Designing a nanobody against a DUF4145 domain-containing protein

The starting design is a nanobody of 121 residues that sits against a mostly helical patch of its target, a DUF4145 domain-containing protein from Planctomycetota.

Target sequence, possibly one domain of the protein: MAMRQAADRFLEQAQRDPTILLEDLRHGEIVTASRNLEGTYIMRLFAEFETGARQYWDATWGTDIKTYNLFEALAARRSIPDTDLENGHRVRDFRNSLVHEREDQPEPLEVAVARKYLCTFFSYLPVQW

Starting nanobody: QVQLQESGGGLVQAGGSLRLSCAASGRVYSILFAGWYRQAPGKERELVATISDDDDTNYADSVRGRFTIARDNAKNTVYLQMNSLNPEDTAVYYCNAILLERGSRHLSDYWGQGTQVTVSS

In silico complex, binder last:
């Protein structure tokens, strides 16, 4: 799993040197990241998986796609079970709540749970395409 | 249940044209993504053209400029206009759609049975 291995390496690096989490942040994101390193880990973890998923989608369909539909389309194409898809959506929704103001906040996720959900979902993608 | 039915295939001389149709029937709420793939004897199935619900399109390099994908949402139908055909376009053409069924929470992936296109010299 090329995507999972890259995400694992990133998480290991972030544990050794958390300042790599600040590398691509805008001003408001820097303030948020300084206050919530666990949320920052989840946002960066999600970004790594999303990048890999978009590379797969682009190689097989080549059309623009929003992240919600990306999860849905991958699950349809790869026959990902509904429970694993729904867990992936929980991470997506939680990550969105970290970067957008909203009245209905989802249940908080621990980093270990978010990692498990993303790794499980993306384990259904092929290693190469 | 949803079914995809291709039509429009057949035998054509090189330089000719064909128009393939793919009609989705059954409990279709909306089609998000649709495409045409082809498989020639002894080769792997390859992407030909795709179209999204926002009408974004993509084409394989080998068909760009000769083939046009389009869709008609009122008929739940996707088309492939194939112009300037050559013998290397000979293949079974498959329709694919990723769509939402009525009453479903999540998208489903459907394939047609395939239609033969044969281009003679």

All structures and outcomes here are computed predictions, not measurements, and real binding may differ. Residues are numbered sequentially along each chain, without an antibody numbering scheme.

Much of the nanobody gathers around the target's W61. Binder residues F33 in CDR1, L47 in the framework, T50 in CDR2, and N96 and I98 in CDR3 all rest against it. Nearby, the binder's D56 and N58 lie along a target loop that runs from G62 to I65. CDR3 also makes polar contacts: its R105 pairs with the target's E86, its H106 and the backbone of its L107 hydrogen-bond to the target's E72, and its D109 pairs with the target's R77.

1. Which better describes the I98K/R105H design in prediction: a stronger binder than the starting design, or a weaker one? A far weaker one. In the starting design, I98 fits against the target's W57, W61 and A73, while R105 forms a salt bridge with the target's E86. With both CDR3 changes, the nanobody cannot be placed reliably on the target. A charged lysine probably suits those nonpolar neighbours poorly, and a mostly neutral histidine is unlikely to keep the salt bridge, but the two effects cannot be separated. The starting design stays.

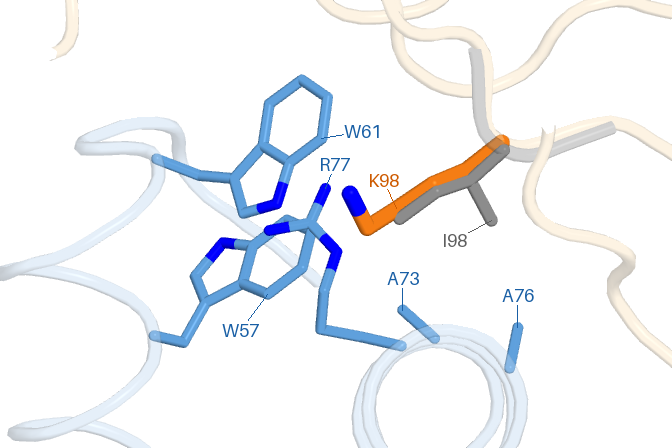
I98K laid onto the earlier pose, with the old side chain in gray, the new one in orange, and target residues W57, W61, A73, A76 and R77 in blue. Here and below, any dashes link polar atoms that lie close in one sampled model; the text goes by what most predictions agree on, which may be fewer bonds.

2. What does S108K do to the binder's predicted affinity for the target? Raises it. The serine in CDR3 only brushes the target's A76, whereas the longer lysine brushes both A76 and D82. No salt bridge appears, but a positive charge near D82, on a face that also carries E72 and E86, may supply some general attraction. S108K is carried forward.

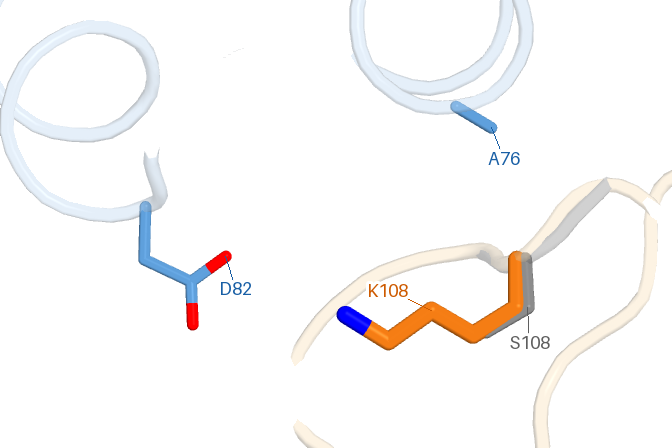
S108K with target residues A76 and D82.

3. Would S104E be a gain or a loss for modelled binding to the target? Neither one. This CDR3 position makes no lasting contact with the target as serine or as glutamate, so the added negative charge is probably too far from the acidic patch to matter. The best design so far keeps S104.

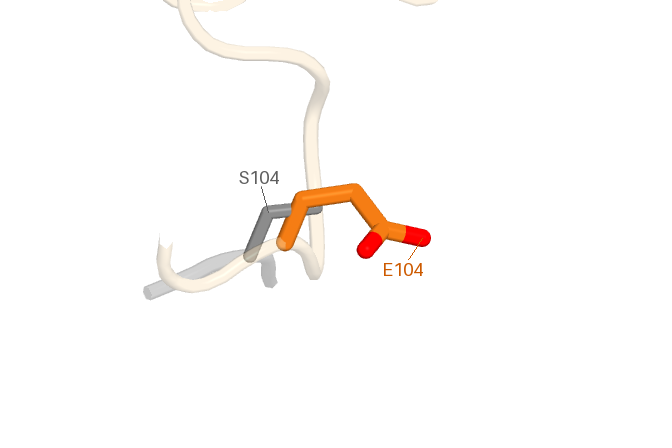
S104E, with no target residue close enough to be drawn.

4. Is the D56S/R105S design expected to bind more strongly than the best design so far, or more weakly? More strongly. In CDR2, D56 presses on the target's T63 and puts its negative charge near that of the target's D64; the neutral serine only grazes these two residues. In CDR3, S105 gives up the arginine's salt bridge to the target's E86 and lightly touches Y68 and E72 instead. New hydrogen bonds also form, from the binder's S52 to the target's W61 and T63, and from the binder's D53 to the target's N69. Relief of charge repulsion may let CDR2 settle, though neither change is tested alone. Both are carried forward.

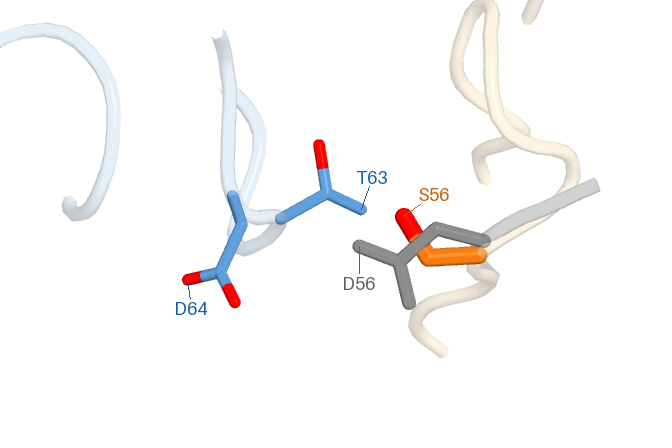
D56S with target residues T63 and D64.

5. What does D109E do to the computed affinity? Raises it. Both acidic side chains in this CDR3 position lie against the target's A76 and R77 and form a salt bridge with R77. The differences appear elsewhere, as the binder's S52 now rests on the target's T63 and its I98 on the target's R77. Glutamate is longer by one methylene group, which may preserve the charge pair while letting the rest of the nanobody fit more closely. D109E joins the best design so far.

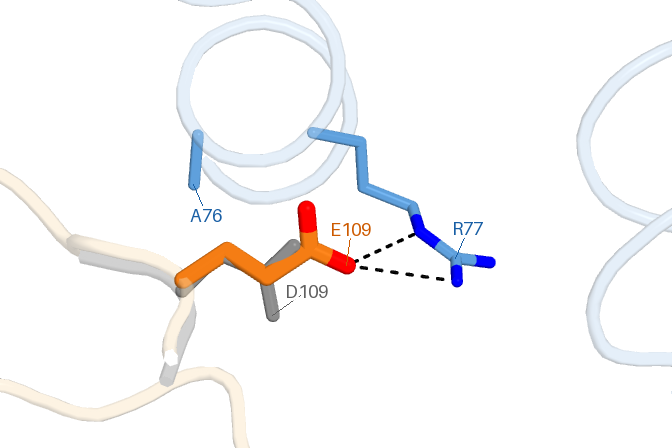
D109E beside the target's A76 and R77.

6. Would Y29F be a predicted gain or loss for binding? Neither one. The change removes a hydroxyl group from an aromatic ring in CDR1. Neither ring touches the target consistently, so there appears to be little at the interface to win or lose. Y29 stays.

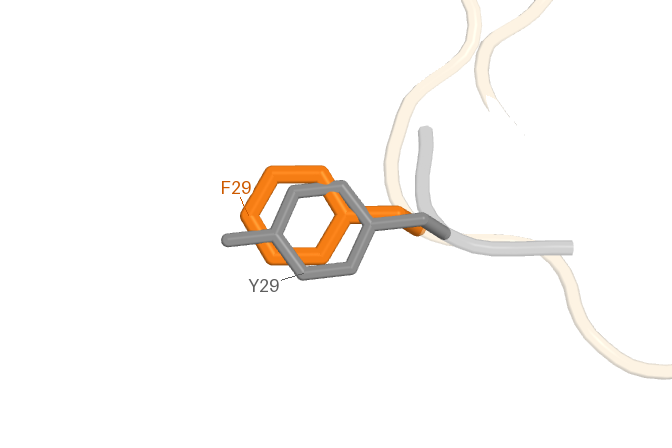
Y29F, with no target residue near enough to show.

7. Which better describes the modelled L32D design: a stronger binder than the best design so far, or a weaker one? A much weaker one. L32 in CDR1 only grazes the target's N69. The aspartate instead forms a salt bridge with the target's K116, outside the original site, which suggests that the nanobody has shifted to a different pose. A charge next to the binder's F33 may disfavor the original fit, and one new salt bridge need not make up for that. L32 is kept.

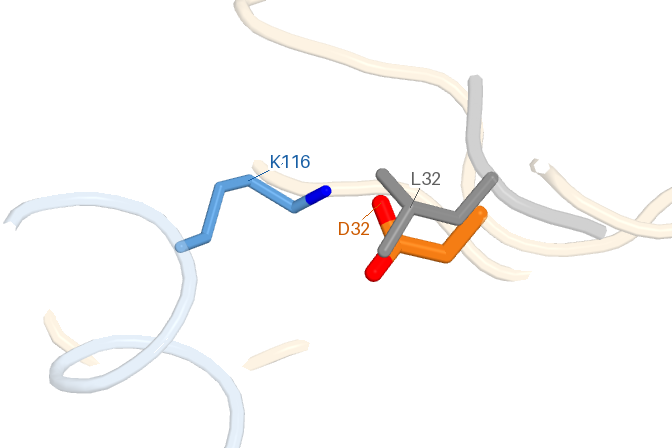
L32D with the target's K116, the old binder laid onto the new pose.

8. What does L100R do to the expected affinity for the target? Nothing meaningful; it holds steady. Neither leucine nor arginine keeps up a contact with the target from this CDR3 position. That probably explains why even a switch from a nonpolar side chain to a charged one is tolerated. The change is not adopted.

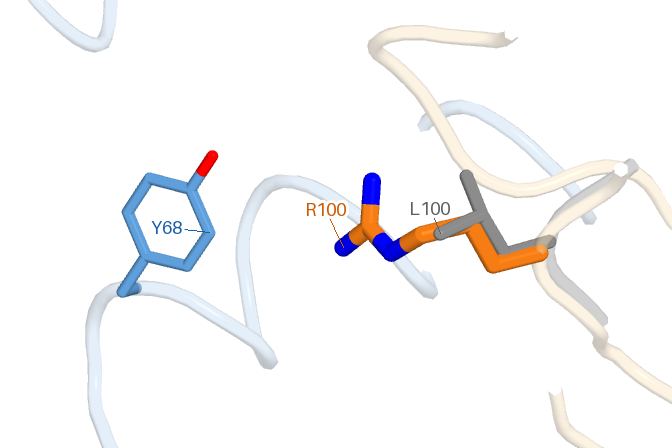
L100R with target residue Y68.

9. Would S56T be a gain or a loss for computed binding? A loss. The serine lightly touches the target's T63 and D64, while threonine, with its extra methyl group, sits firmly against T63. Meanwhile the binder's S52 loses its packing on T63, and the target's R77 loses both a hydrogen bond from the binder's Y37 and its contact with the binder's I98. Threonine and the original aspartate both lean on T63, so anything larger than serine here may keep S52 from settling. S56 stays.

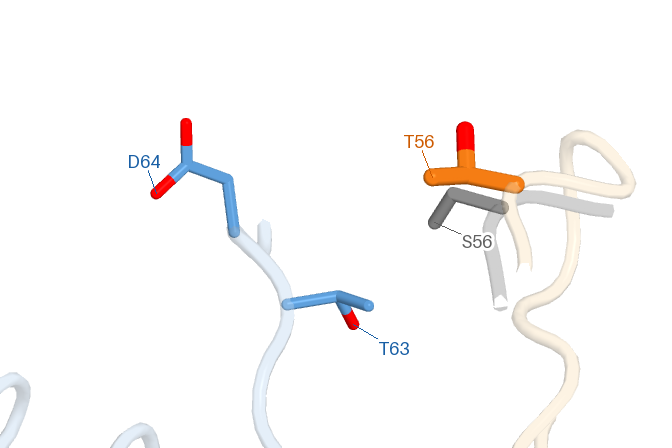
S56T beside the target's T63 and D64.

10. Is S105P/K108S predicted to make a stronger binder than the best design so far, or a weaker one? A far weaker one. The local contacts do little to explain it: binder position 105 still grazes the target's E72, and position 108 its A76. Farther away, the binder's S52 and I98 lose their packing on the target's T63 and R77, respectively. K108S undoes the favorable change of design 2, and proline may restrict the CDR3 backbone, but the share of each is unknown. Neither is kept.

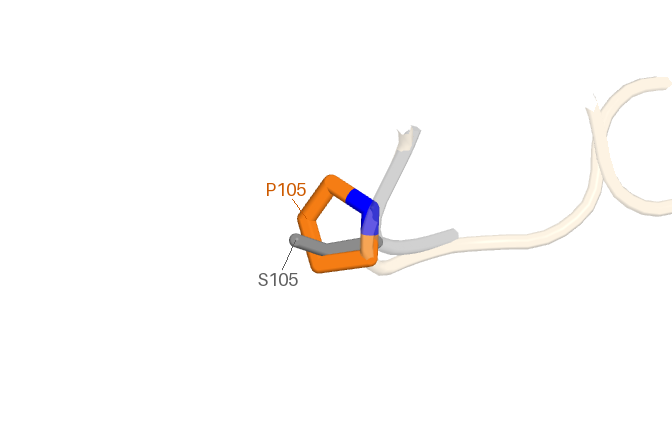
S105P, with no target residue close enough to be drawn.

11. What does N58I/H106W do to the binder's modelled affinity? Lowers it sharply. N58 in CDR2 hydrogen-bonds to the backbone of the target's W61 and rests on G62. H106 in CDR3 hydrogen-bonds to the target's E72 and E86 while nestling against E72, D82 and L85. After the changes, no dependable pose emerges. Isoleucine has no side-chain group for hydrogen bonding, and the bulkier tryptophan has one ring nitrogen where histidine has two, so either change or both could be responsible. N58 and H106 remain.

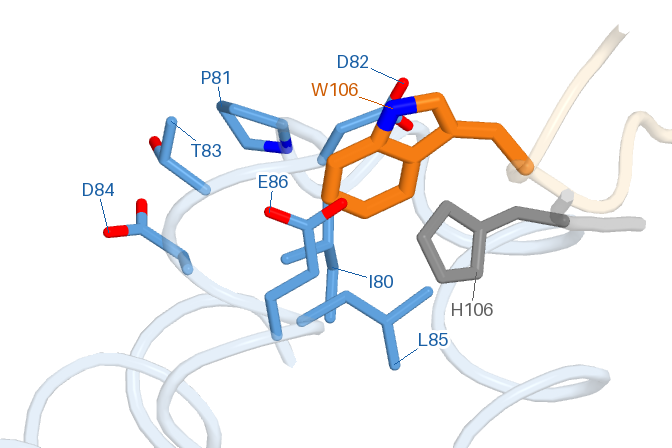
H106W laid onto the earlier pose, with target residues I80 through E86.

12. Would S52F be a gain or a loss for predicted binding? A large loss. The small S52 in CDR2 hydrogen-bonds to the target's W61 and T63 and fits closely against T63. With phenylalanine, the nanobody's position on the target becomes uncertain. The ring lacks serine's hydroxyl and is probably too large for the space beside the target loop. S52 is kept.

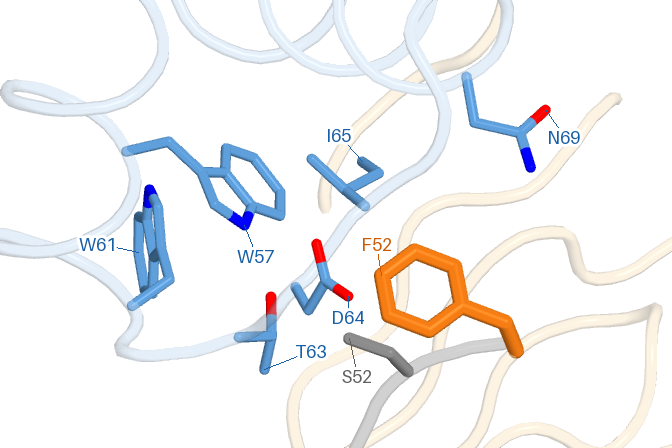
S52F with target residues W57, W61, T63, D64, I65 and N69.

13. Which better describes the F33L design as computed: a stronger binder than the best design so far, or a weaker one? A weaker one. The phenylalanine in CDR1 spans the target's W57, W61, I65, N69 and A73, whereas leucine reaches only the tryptophans. The binder's L32 and N96 gain packing on the target's N69 and W61, respectively, but its S52 loses hold of W61 and T63. Being nonpolar seems insufficient here, as the broad, flat ring probably fills the space better. F33 stays.

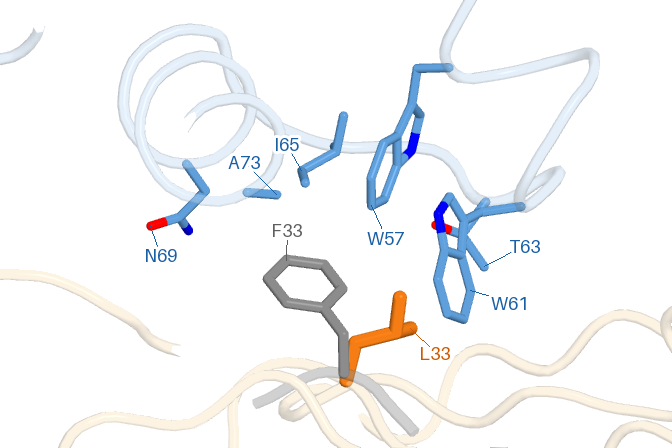
F33L among the target's W57, W61, T63, I65, N69 and A73.

14. What does T50K do to the predicted affinity? Lowers it greatly. T50 in CDR2 lies against the target's W61 and hydrogen-bonds to its backbone. Lysine does both and adds a bond to the backbone of the target's T60. However, the binder's Y37 loses its bond to the target's R77, and its S52 loses both the bond to W61 and the packing on T63. Fitting a long, charged side chain beside W61 appears to cost more among the neighbours than it earns locally. T50 is kept.

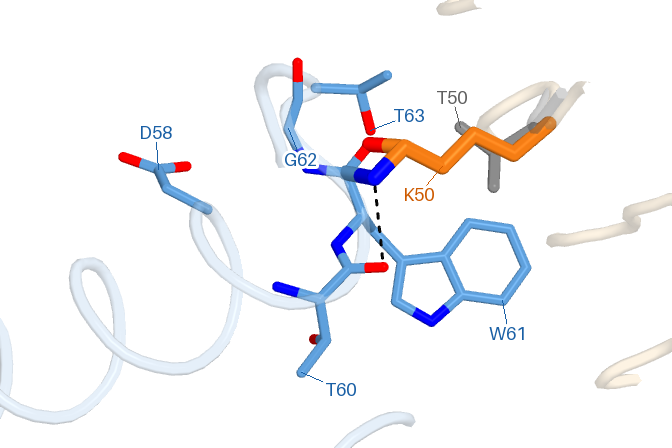
T50K with target residues D58, T60, W61, G62 and T63.

15. Would L107F be an expected gain or loss for binding to the target? A loss. Both CDR3 residues rest on the target's E72 and hydrogen-bond to it through their own backbone. The binder's L32, I98 and H106 gain packing on the target's N69, A76 and E86, respectively. In exchange, its F33 slips off N69, its T50 stops packing against W61, and its S52 loses the hydrogen bond to W61. The larger ring may tilt the nanobody away from that tryptophan. L107 stays.

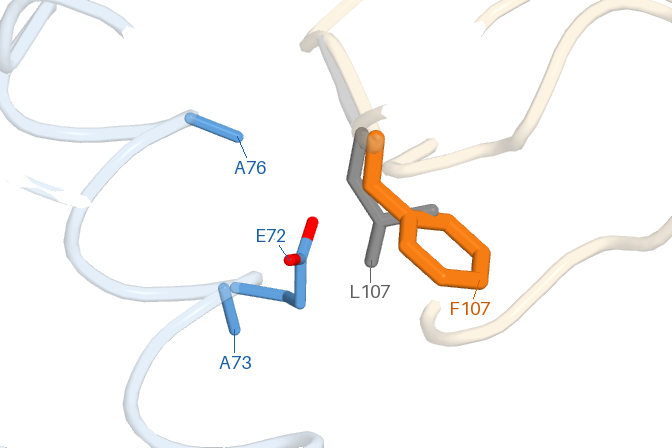
L107F beside the target's E72, A73 and A76.

The best design overall is design 5, which carries D56S/R105S/S108K/D109E. It is predicted to bind far better than the starting design, and its interface is modelled with confidence.

Final nanobody: QVQLQESGGGLVQAGGSLRLSCAASGRVYSILFAGWYRQAPGKERELVATISDDDSTNYADSVRGRFTIARDNAKNTVYLQMNSLNPEDTAVYYCNAILLERGSSHLKEYWGQGTQVTVSS

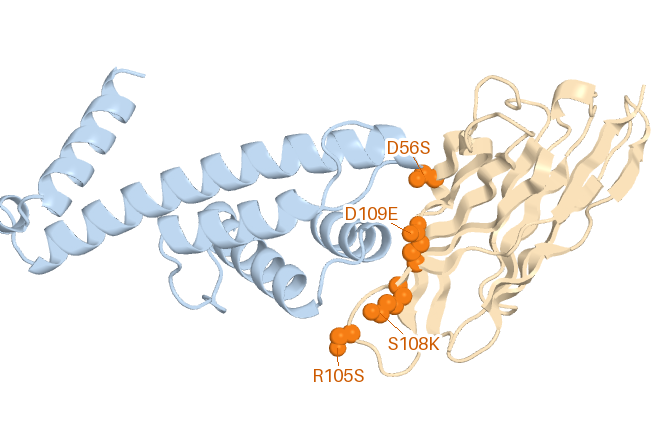
The whole final complex, with the target in pale blue, the binder in pale orange, and side chains that differ from the start as orange spheres.

The predictions favor a binder that fits closely around the target's W61 and the nonpolar surface beside it. This calls for an aromatic ring at binder position 33, supported by nonpolar L47 and I98. Along the target's W61 to T63, they favor compact hydrogen-bonding side chains at binder positions 50 and 52, and probably 58, with a small, neutral serine at 56. The binder's D53 adds a hydrogen bond to the target's N69.

On the charged part of the site, the favored binder meets the target's R77 with glutamate at 109 and hydrogen bonds from Y37 and N96. It offers H106 to the target's E72 and E86, keeps leucine at 107, and places lysine at 108 near the target's D82. Binder positions 29, 100 and 104 tolerate the changes tried. The predictions argue against extra bulk at 52, 56 or 107, a long, charged side chain at 50, and a negative charge at 32. Lysine at 98, proline at 105, isoleucine at 58 and tryptophan at 106 are also suspect, though each is seen only alongside another change. A new contact is a poor trade when it loosens the fit around the target's W61, T63 and R77.